A tyrosine lay exposed on a strand of the target, a single-stranded DNA-binding protein from Neisseriaceae, offering its broad ring to a 126-residue nanobody.

Target sequence: MIDGVLSGKLLLPPKTMYTVRGTEYVIAKMTVYGYANSNLQVENLDGDIIAFDRAVCAELKNKKQGDVFSILGTITPILKKKPSTGQELPLTLYITARKLYDGYVTDQARGKGKIFQVLGC

Starting nanobody: DVQLVESGGGLVQAGGSLRVSCAASGRTSIILYMGWFRQAPGKEREFVAAINVNDGSTYYADSVKGRFTISRDSAKNTVYLQMNSLKPEDTAVYYCAASPPPFPEEVYDEDNVAYWGQGTQVTVSS

Here is the predicted structure of the unmutated complex.
């Protein structure tokens, strides 16, 4: 179990779902950015997001496809295999979102001379 | 990690019924979808049915719609596939599948399945 902050780009409009008791939750898919600087380039990963918190759901529903934002949450890496060959597929991150931030958190402090902040323009 | 254990496979006459079950154990809280794929000899693994464990929504392949029913016992983390009006072409190994949240349209794609069971043989004889 990993708790942390990820930054990335929303791939599709978020989808609102309801439990059998009528409780709202929101799911979304994002490209999670790998860390990059002049000496290091970490690959992007697919991220599958779920949110249950009412405020987080409201914020996530307001995101549009292509929006860049950050998520504080619990991160579960999932390694999948093709059934026919046993070949490992690319790692996917499953993220239970607890808080959202506008903007990009990797290297932004160094590149923009700012402390960790919302980057809404 | 998540483990899936199927049971209830076997031999049944055409037109008959069979119920297979899949029990999930381990870190099941991350599972949003549970369901079934099947694979006949010489064919690719194909989607059969799935259920969303949070809202109870069900999804079926066209070839089984109206004949098969997927259901869930939330207290036991167990999914059932009731197979009625069985045909020889339903003969296959049936694999339990579990996934965290893809969008519903992705539930049909085996490459989005995070956890597989070992499979249970279903044979429909004439």
């Amino acid at each position: 179990m990993i708790d942390g902050v990820l930054s990335g780009k929303l791939l599709l409009p978020p989808k609102t779902m309801y439990t059998v008791r009528g409780t709202e939750y929101v799911i979304a898919k994002m490209t999670v950015y790998g860390y990059a600087n002049s000496n290091l380039q970490v690959e992007n990963l697919d991220g599958d997001i779920i949110a249950f918190d009412r405020a987080v759901c409201a914020e996530l529903k307001n995101k549009k496809q292509g929006d860049v934002f950050s998520i504080l949450g619990t991160i579960t890496p999932i390694l999948k295999k093709k059934p026919s060959t046993g070949q490992e597929l690319p790692l996917t991150l499953y993220i239970t979102a607890r808080k959202l931030y506008d903007g990009y958190v990797t290297d932004q402090a160094r590149g923009k001379g700012k402390i960790f902040q919302v980057l809404g323009c | 990690d998540v483990q899936l254990v199927e049971s209830g496979g076997g031999l049944v006459q055409a037109g008959g019924s069979l119920r297979v079950s899949c029990a999930a154990s381990g870190r099941t809280s991350i599972i949003l979808y549970m369901g079934w794929f099947r694979q006949a000899p010489g064919k690719e693994r194909e989607f059969v049915a799935a259920i969303n464990v949070n809202d109870g929504s069900t999804y079926y392949a066209d070839s089984v719609k109206g004949r098969f029913t997927i259901s869930r016992d939330s207290a036991k983390n167990t999914v059932y596939l009731q197979m009625n009006s069985l045909k020889p072409e339903d003969t296959a190994v049936y694999y339990c599948a579990a996934s965290p949240p893809p969008f519903p349209e992705e539930v049909y794609d085996e490459d989005n399945v995070a956890y597989w069971g070992q499979g249970t043989q279903v044979t429909v004889s004439s």

That tyrosine was Y94, with residues numbered sequentially along each chain rather than by an antibody scheme. Against it rested the binder's I30, from the CDR1 loop, and P100 and P101, from CDR3, while CDR2 met target T19, V20 and Y25. All structures and binding effects described here were computed, not measured, and may be mistaken. Each variant was compared with the template, the best design up to that point.

## Variant 1: Across the three loops

According to the prediction, R27->K, D55->S, P100->V and N112->D made the binder worse at holding the target. In the template, R27 hydrogen-bonded to target T76, D55 lay against target T19, and P100 covered target I78 and Y94, while N112 only grazed target K80. The variant could not be placed reliably on the target, so the cause remained open.

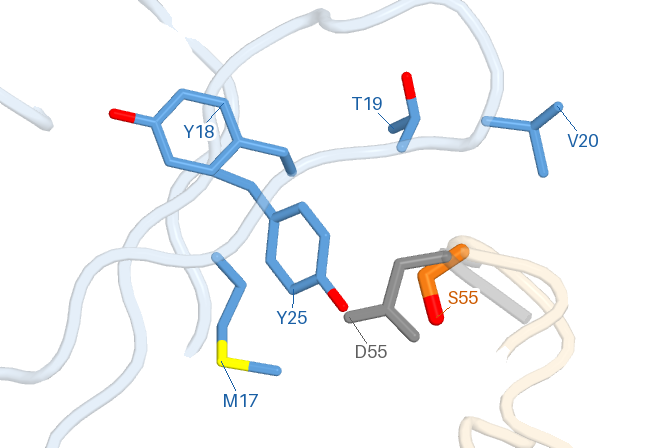
The D55->S swap near target T19, V20 and Y25, with the old side chain gray, the new one orange and target residues blue. The close-ups each come from a single predicted structure, whose polar contacts are dashed; only those that persist from model to model count as bonds in the text.

## Variant 2: Serine and valine

The form carrying N54->S and F103->V was predicted to perform far worse than the template. The ring of binder F103 had nestled among target L12, K15, I27, A28 and K29, and binder N54 had shared a backbone hydrogen bond with target V20. No dependable structure emerged. Valine was plausibly too short to fill the ring's place, although the serine may also have contributed.

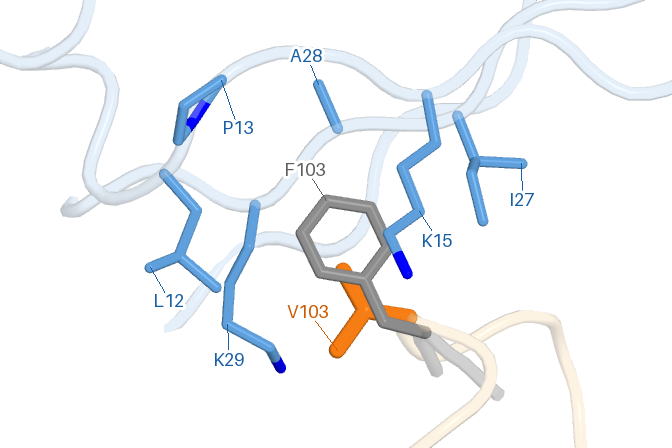
The F103->V swap among target L12, K15, I27 and K29.

## Variant 3: Glycines in CDR2 and CDR3

For predicted binding, N54->G, F103->G, P104->V and E106->Q were very harmful. Besides replacing N54 and the F103 ring, they removed a proline that leaned on target K15 and the charge that paired with target K29. The bound arrangement was uncertain, but lost surface and the added flexibility of glycine were both likely costs.

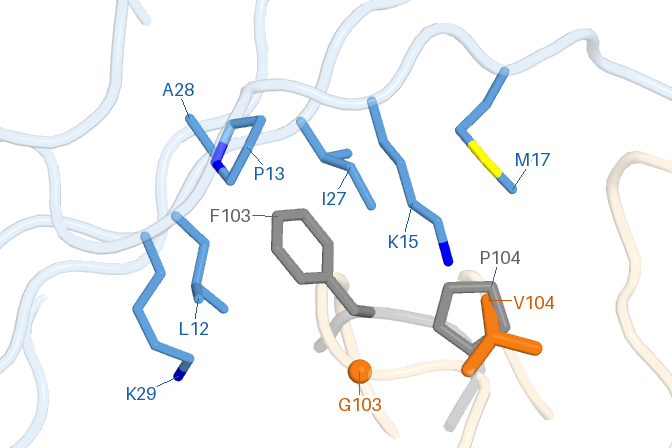
The F103->G and P104->V swaps beside target K15, M17, I27 and K29.

## Variant 4: A charge reversal

With Y33->T and D111->R, the computed bond with the target was far weaker than in the template. Binder Y33 had merely brushed target M17, whereas D111 had formed a salt bridge with target K82 and rested on target L89. Arginine would probably repel that lysine, though there was no trustworthy model to confirm it.

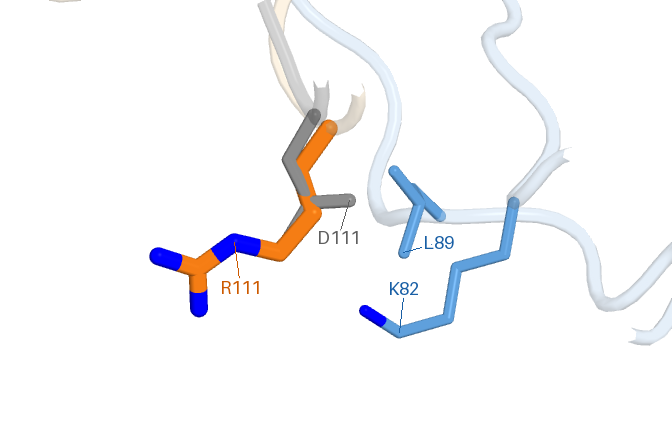
The D111->R swap near target K82 and L89, with the variant laid onto the template's pose.

## Variant 5: Tyrosine and leucine

The prediction had L32->Y and N54->L making the binder far better at holding the target. Binder L32 had lain on target Y25, and the tyrosine reached target I50 instead. Binder L54 kept the backbone hydrogen bond to target V20 and the contact with Y25, and added target F52. Together the swaps probably covered this nonpolar patch more fully.

Elsewhere, binder P104 met target M17 and binder E105 paired with target K15, while binder I30 left target Y94 and binder E106 approached the like-charged target D48. This variant became the template.

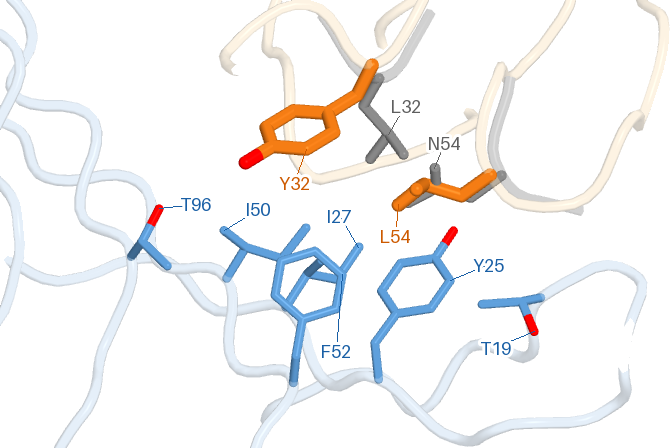
The N54->L and L32->Y swaps against target Y25, I50 and F52.

## Variant 6: Positions 28 and 101

The T28->I and P101->F form was predicted to perform on a par with the template. Binder position 28 made no lasting contact in either form. P101 had by now only skimmed target Y94, and phenylalanine settled against both that ring and target D48. The extra contact brought no evident gain, and neither swap was kept.

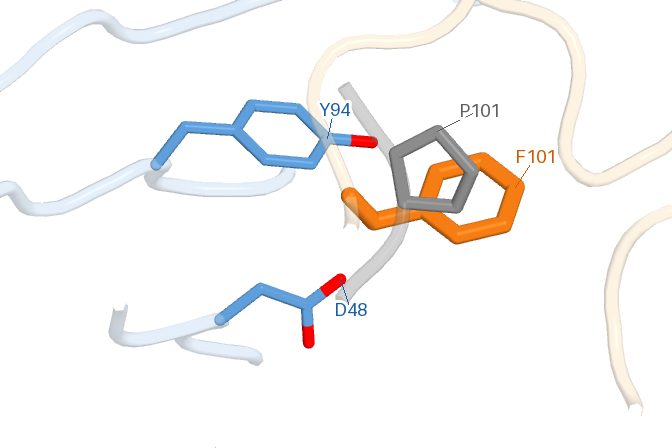
The P101->F swap beside target D48 and Y94.

## Variant 7: Adjacent prolines and two other sites

For modelled binding, M34->R, T58->A, P101->F and P102->L were beneficial. This time F101 lay against target I27, D48, I49, I50 and Y94, while L102 touched target I27 more lightly than proline had. Binder positions 34 and 58 stayed off the interface. Binder D111 drew against target K82, and E105 lost its salt bridge to target K15.

The better-seated ring was a plausible cause, but P101->F had brought no gain in variant 6, so its companions apparently mattered. All four swaps entered the template.

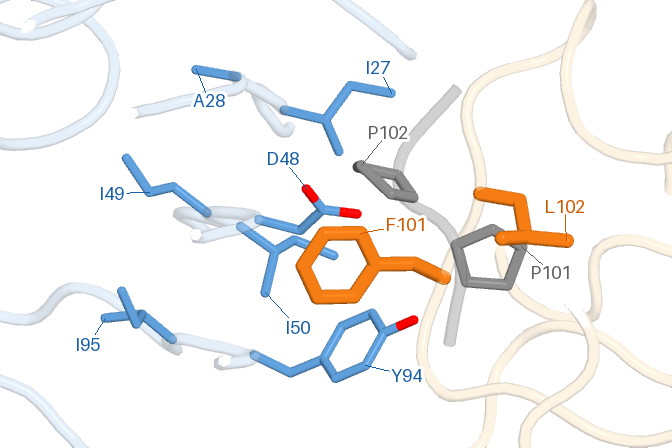
The P101->F and P102->L swaps among target I27, D48, I50 and Y94.

## Variant 8: Three residues off the interface

With I31->F, V53->T and S99->I, the predicted bond with the target was stronger than in the template. None of the old side chains had held a steady contact, and of the new ones only F31 did, on target I78. Binder I30 also settled on target I78 and Y94, and F103 on target L12, while binder P100 and A114 withdrew from I78. CDR1 thus took over that nonpolar side chain, perhaps covering it better. All three swaps were carried forward.

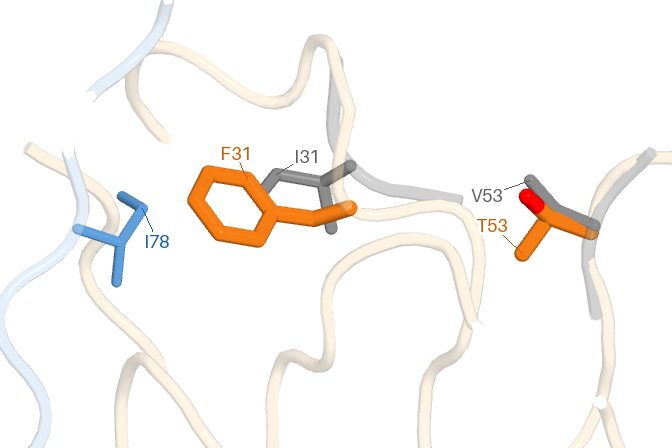
The I31->F and V53->T swaps, shown with target I78.

## Variant 9: Shorter side chains and an aspartate

According to the prediction, I30->G, F31->V and L54->D made the binder far worse at holding the target. The two CDR1 positions gave up their hold on target T76, I78 and Y94. Binder D54 lost the backbone bond to target V20 and the packing on Y25 and F52, and only grazed T19. A carboxylate is costly to strip of water and probably suited those aromatic faces poorly.

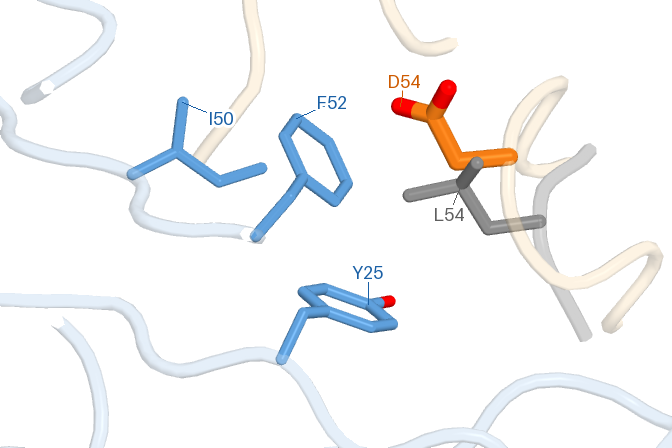
The L54->D swap near target Y25, I50 and F52.

## Variant 10: Exchanging rings

The form with Y32->H, F101->Y, F103->W and V113->L was computed to perform far worse than the template. Binder H32 scarcely reached target I50 and F52, which tyrosine had covered. Yet Y101 gained hydrogen bonds to the target backbone at D48, I50 and I95 while losing I27, W103 kept its predecessor's partners, and position 113 stayed marginal. Looser packing at 32 or the burial of a hydroxyl at 101 may have outweighed the new bonds.

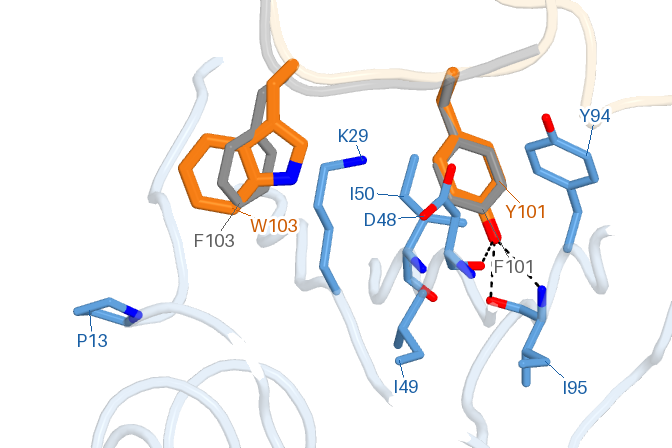
The F101->Y and F103->W swaps beside target K29, D48, I50 and I95.

## Variant 11: Positions 27, 100 and 101

For expected binding, R27->S, P100->G and F101->Y were very harmful. Binder R27 had only a glancing contact with target M1 to lose. G100 retained little of proline's contact with target Y94, and Y101 again left target I27, this time resting on I95. Binder Y115 replaced I30 on target I78. A slackened loop was one possible cause, and the tyrosine, shared with variant 10, was another.

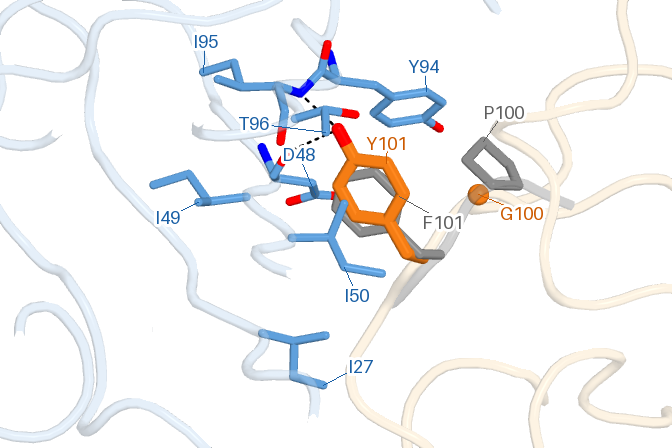
The F101->Y and P100->G swaps near target I27, I50, Y94 and I95.

## Variant 12: One acid in, one out

In the P104->D and E110->I variant, the modelled bond with the target was about as strong as in the template. Binder position 104 traded packing on target M17 for a salt bridge with target K15, and isoleucine lay on target P83 as glutamate had. Both positions seemed tolerant, although opposing effects could have cancelled. The template was retained.

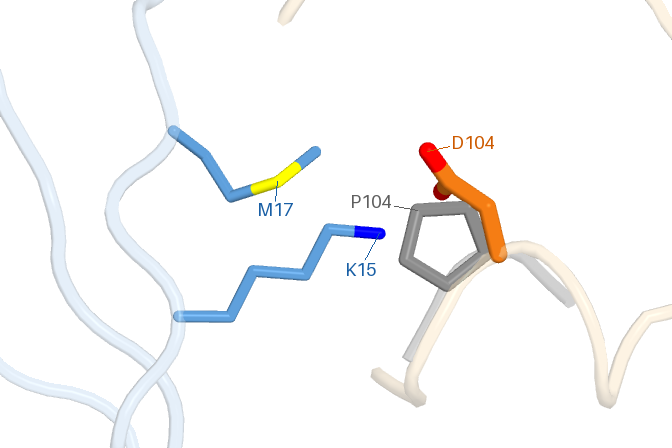
The P104->D swap beside target K15 and M17.

## Variant 13: Acids and a leucine in CDR3

By the prediction, P100->E, F101->L and V113->D left the binder far worse at holding the target. The swaps removed the proline and phenylalanine that had rested on target Y94, and altered a slight contact with target K80. No reliable complex was obtained, so a poor fit of glutamate and the smaller leucine to this largely nonpolar surface was only a conjecture.

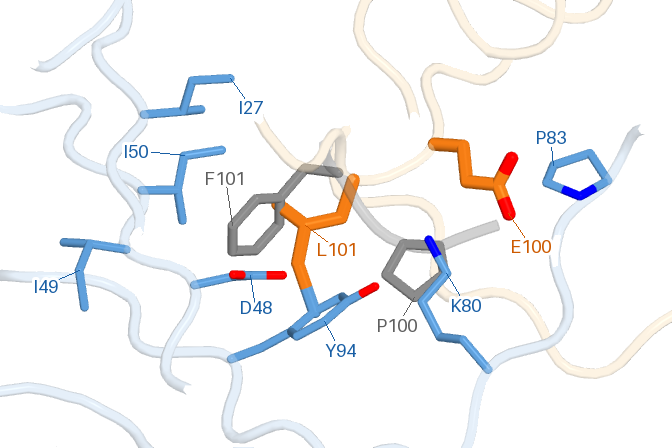
The F101->L and P100->E swaps near target D48, I50 and Y94.

## Variant 14: Branched side chains

The P100->V and L102->T form was predicted to perform far worse than the template. Valine still lay on target Y94, and threonine, like leucine, made only faint contact. Binder D111 exchanged packing on target K82 for a backbone hydrogen bond to target K80. These contacts did not explain so large a loss; proline's constraint on the loop may have mattered.

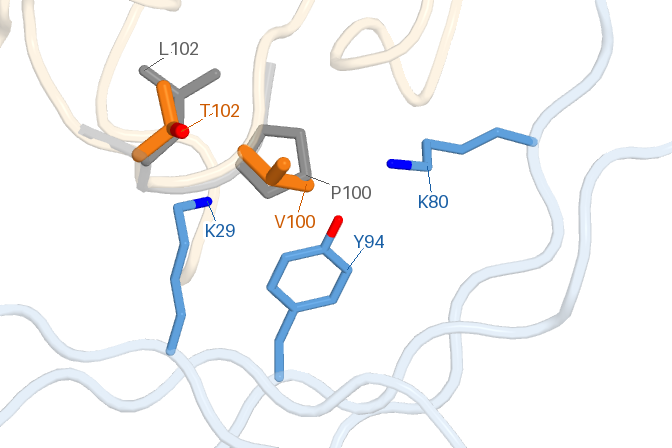
The P100->V and L102->T swaps with target K29, K80 and Y94.

## Variant 15: Less bulk in CDR2, more in CDR3

For computed binding, L54->S, D55->G, I99->F and P100->F were very harmful. The trimmed CDR2 residues lost the backbone bond to target V20 and their close fit on target T19, Y25 and F52. Binder F99 found no steady partner. F100 spread over target T76, I78 and Y94, but binder I30 lost exactly those contacts, suggesting that the ring had displaced it.

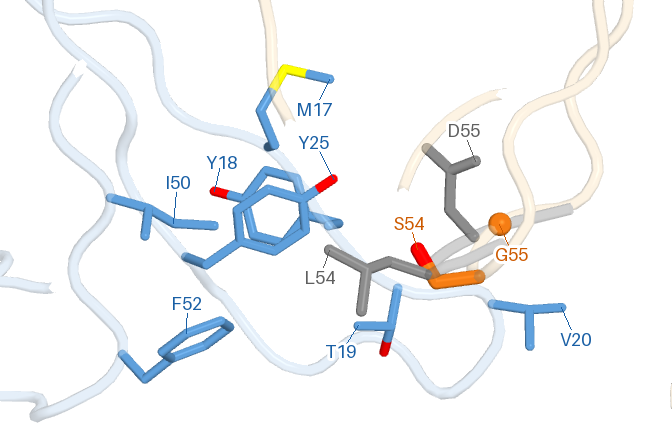
The L54->S and D55->G swaps near target T19, V20, Y25 and F52.

## Variant 16: Positions 32, 54 and 56

With Y32->F, L54->Y and G56->S, the expected bond with the target was weaker than in the template. Binder F32 kept target I50 and F52 and added Y25, and position 56 still only brushed target V20. Binder Y54 preserved the backbone bond but no longer lay on target Y25 or F52, so its ring was probably too bulky for leucine's place.

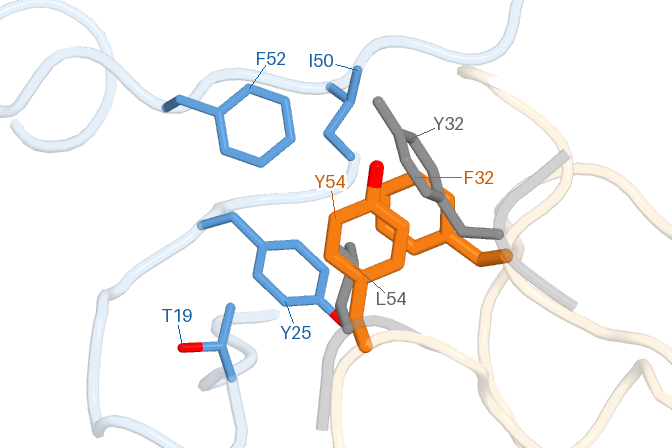
The L54->Y and Y32->F swaps beside target Y25, I50 and F52.

## Variant 17: Isoleucine and lysine

According to the prediction, Y32->I and P100->K made the binder far worse at holding the target. Binder I32 held target I50 but lost F52. K100 moved from target Y94 to I78, which binder I30 vacated. The lysine formed a salt bridge with target D48 but also approached target K29 and K80, whose repulsion may have offset it.

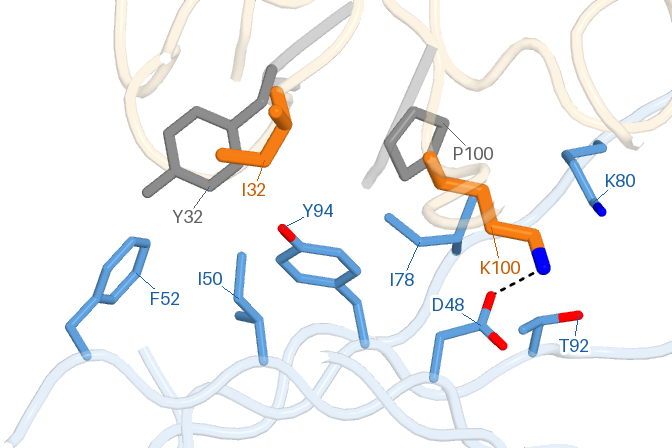
The P100->K and Y32->I swaps among target D48, I50, F52, K80 and Y94.

## The resulting design

The best design was variant 8, predicted to bind far better than the starting nanobody. It carried I31->F, L32->Y, M34->R, V53->T, N54->L, T58->A, S99->I, P101->F and P102->L.

Final sequence: DVQLVESGGGLVQAGGSLRVSCAASGRTSIFYYRGWFRQAPGKEREFVAAINTLDGSAYYADSVKGRFTISRDSAKNTVYLQMNSLKPEDTAVYYCAAIPFLFPEEVYDEDNVAYWGQGTQVTVSS

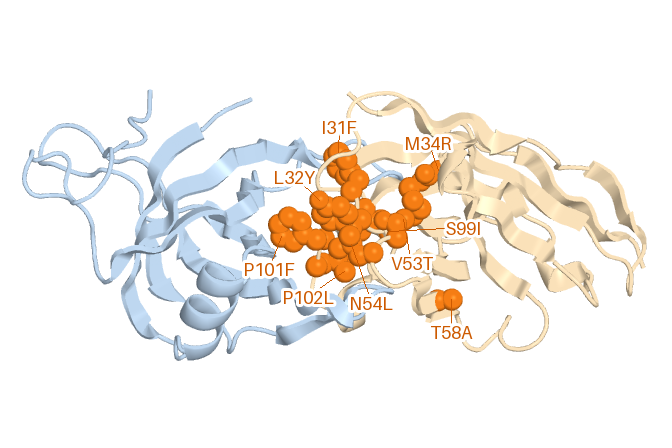
The whole final complex, with the target pale blue, the binder pale orange and side chains that differ from the start as orange spheres.

The predictions favored a binder that covered the target's strands with closely fitted nonpolar side chains, although no swap was tested alone. In CDR1, that meant I30 and F31 over target I78, and tyrosine at 32 over target I50 and F52. In CDR2, it meant leucine at 54 on target Y25 and F52, with its backbone bonded to V20. In CDR3, it meant proline at 100 on target Y94, phenylalanine at 101 among target I27, I50 and Y94, and phenylalanine at 103 between target L12 and K29. Binder E105, E106 and D111 completed the final interface by pairing with target K15, K29 and K82, respectively, while binder positions 104 and 110 appeared more permissive.

The predictions disfavored variants that replaced binder P100, shrank positions 30 to 32 or 103, added a hydroxyl at 101, put a small, charged or bulky residue at 54, or reversed the charge at 111. New hydrogen bonds and salt bridges brought no predicted gain in variants that also gave up the fit of these central side chains.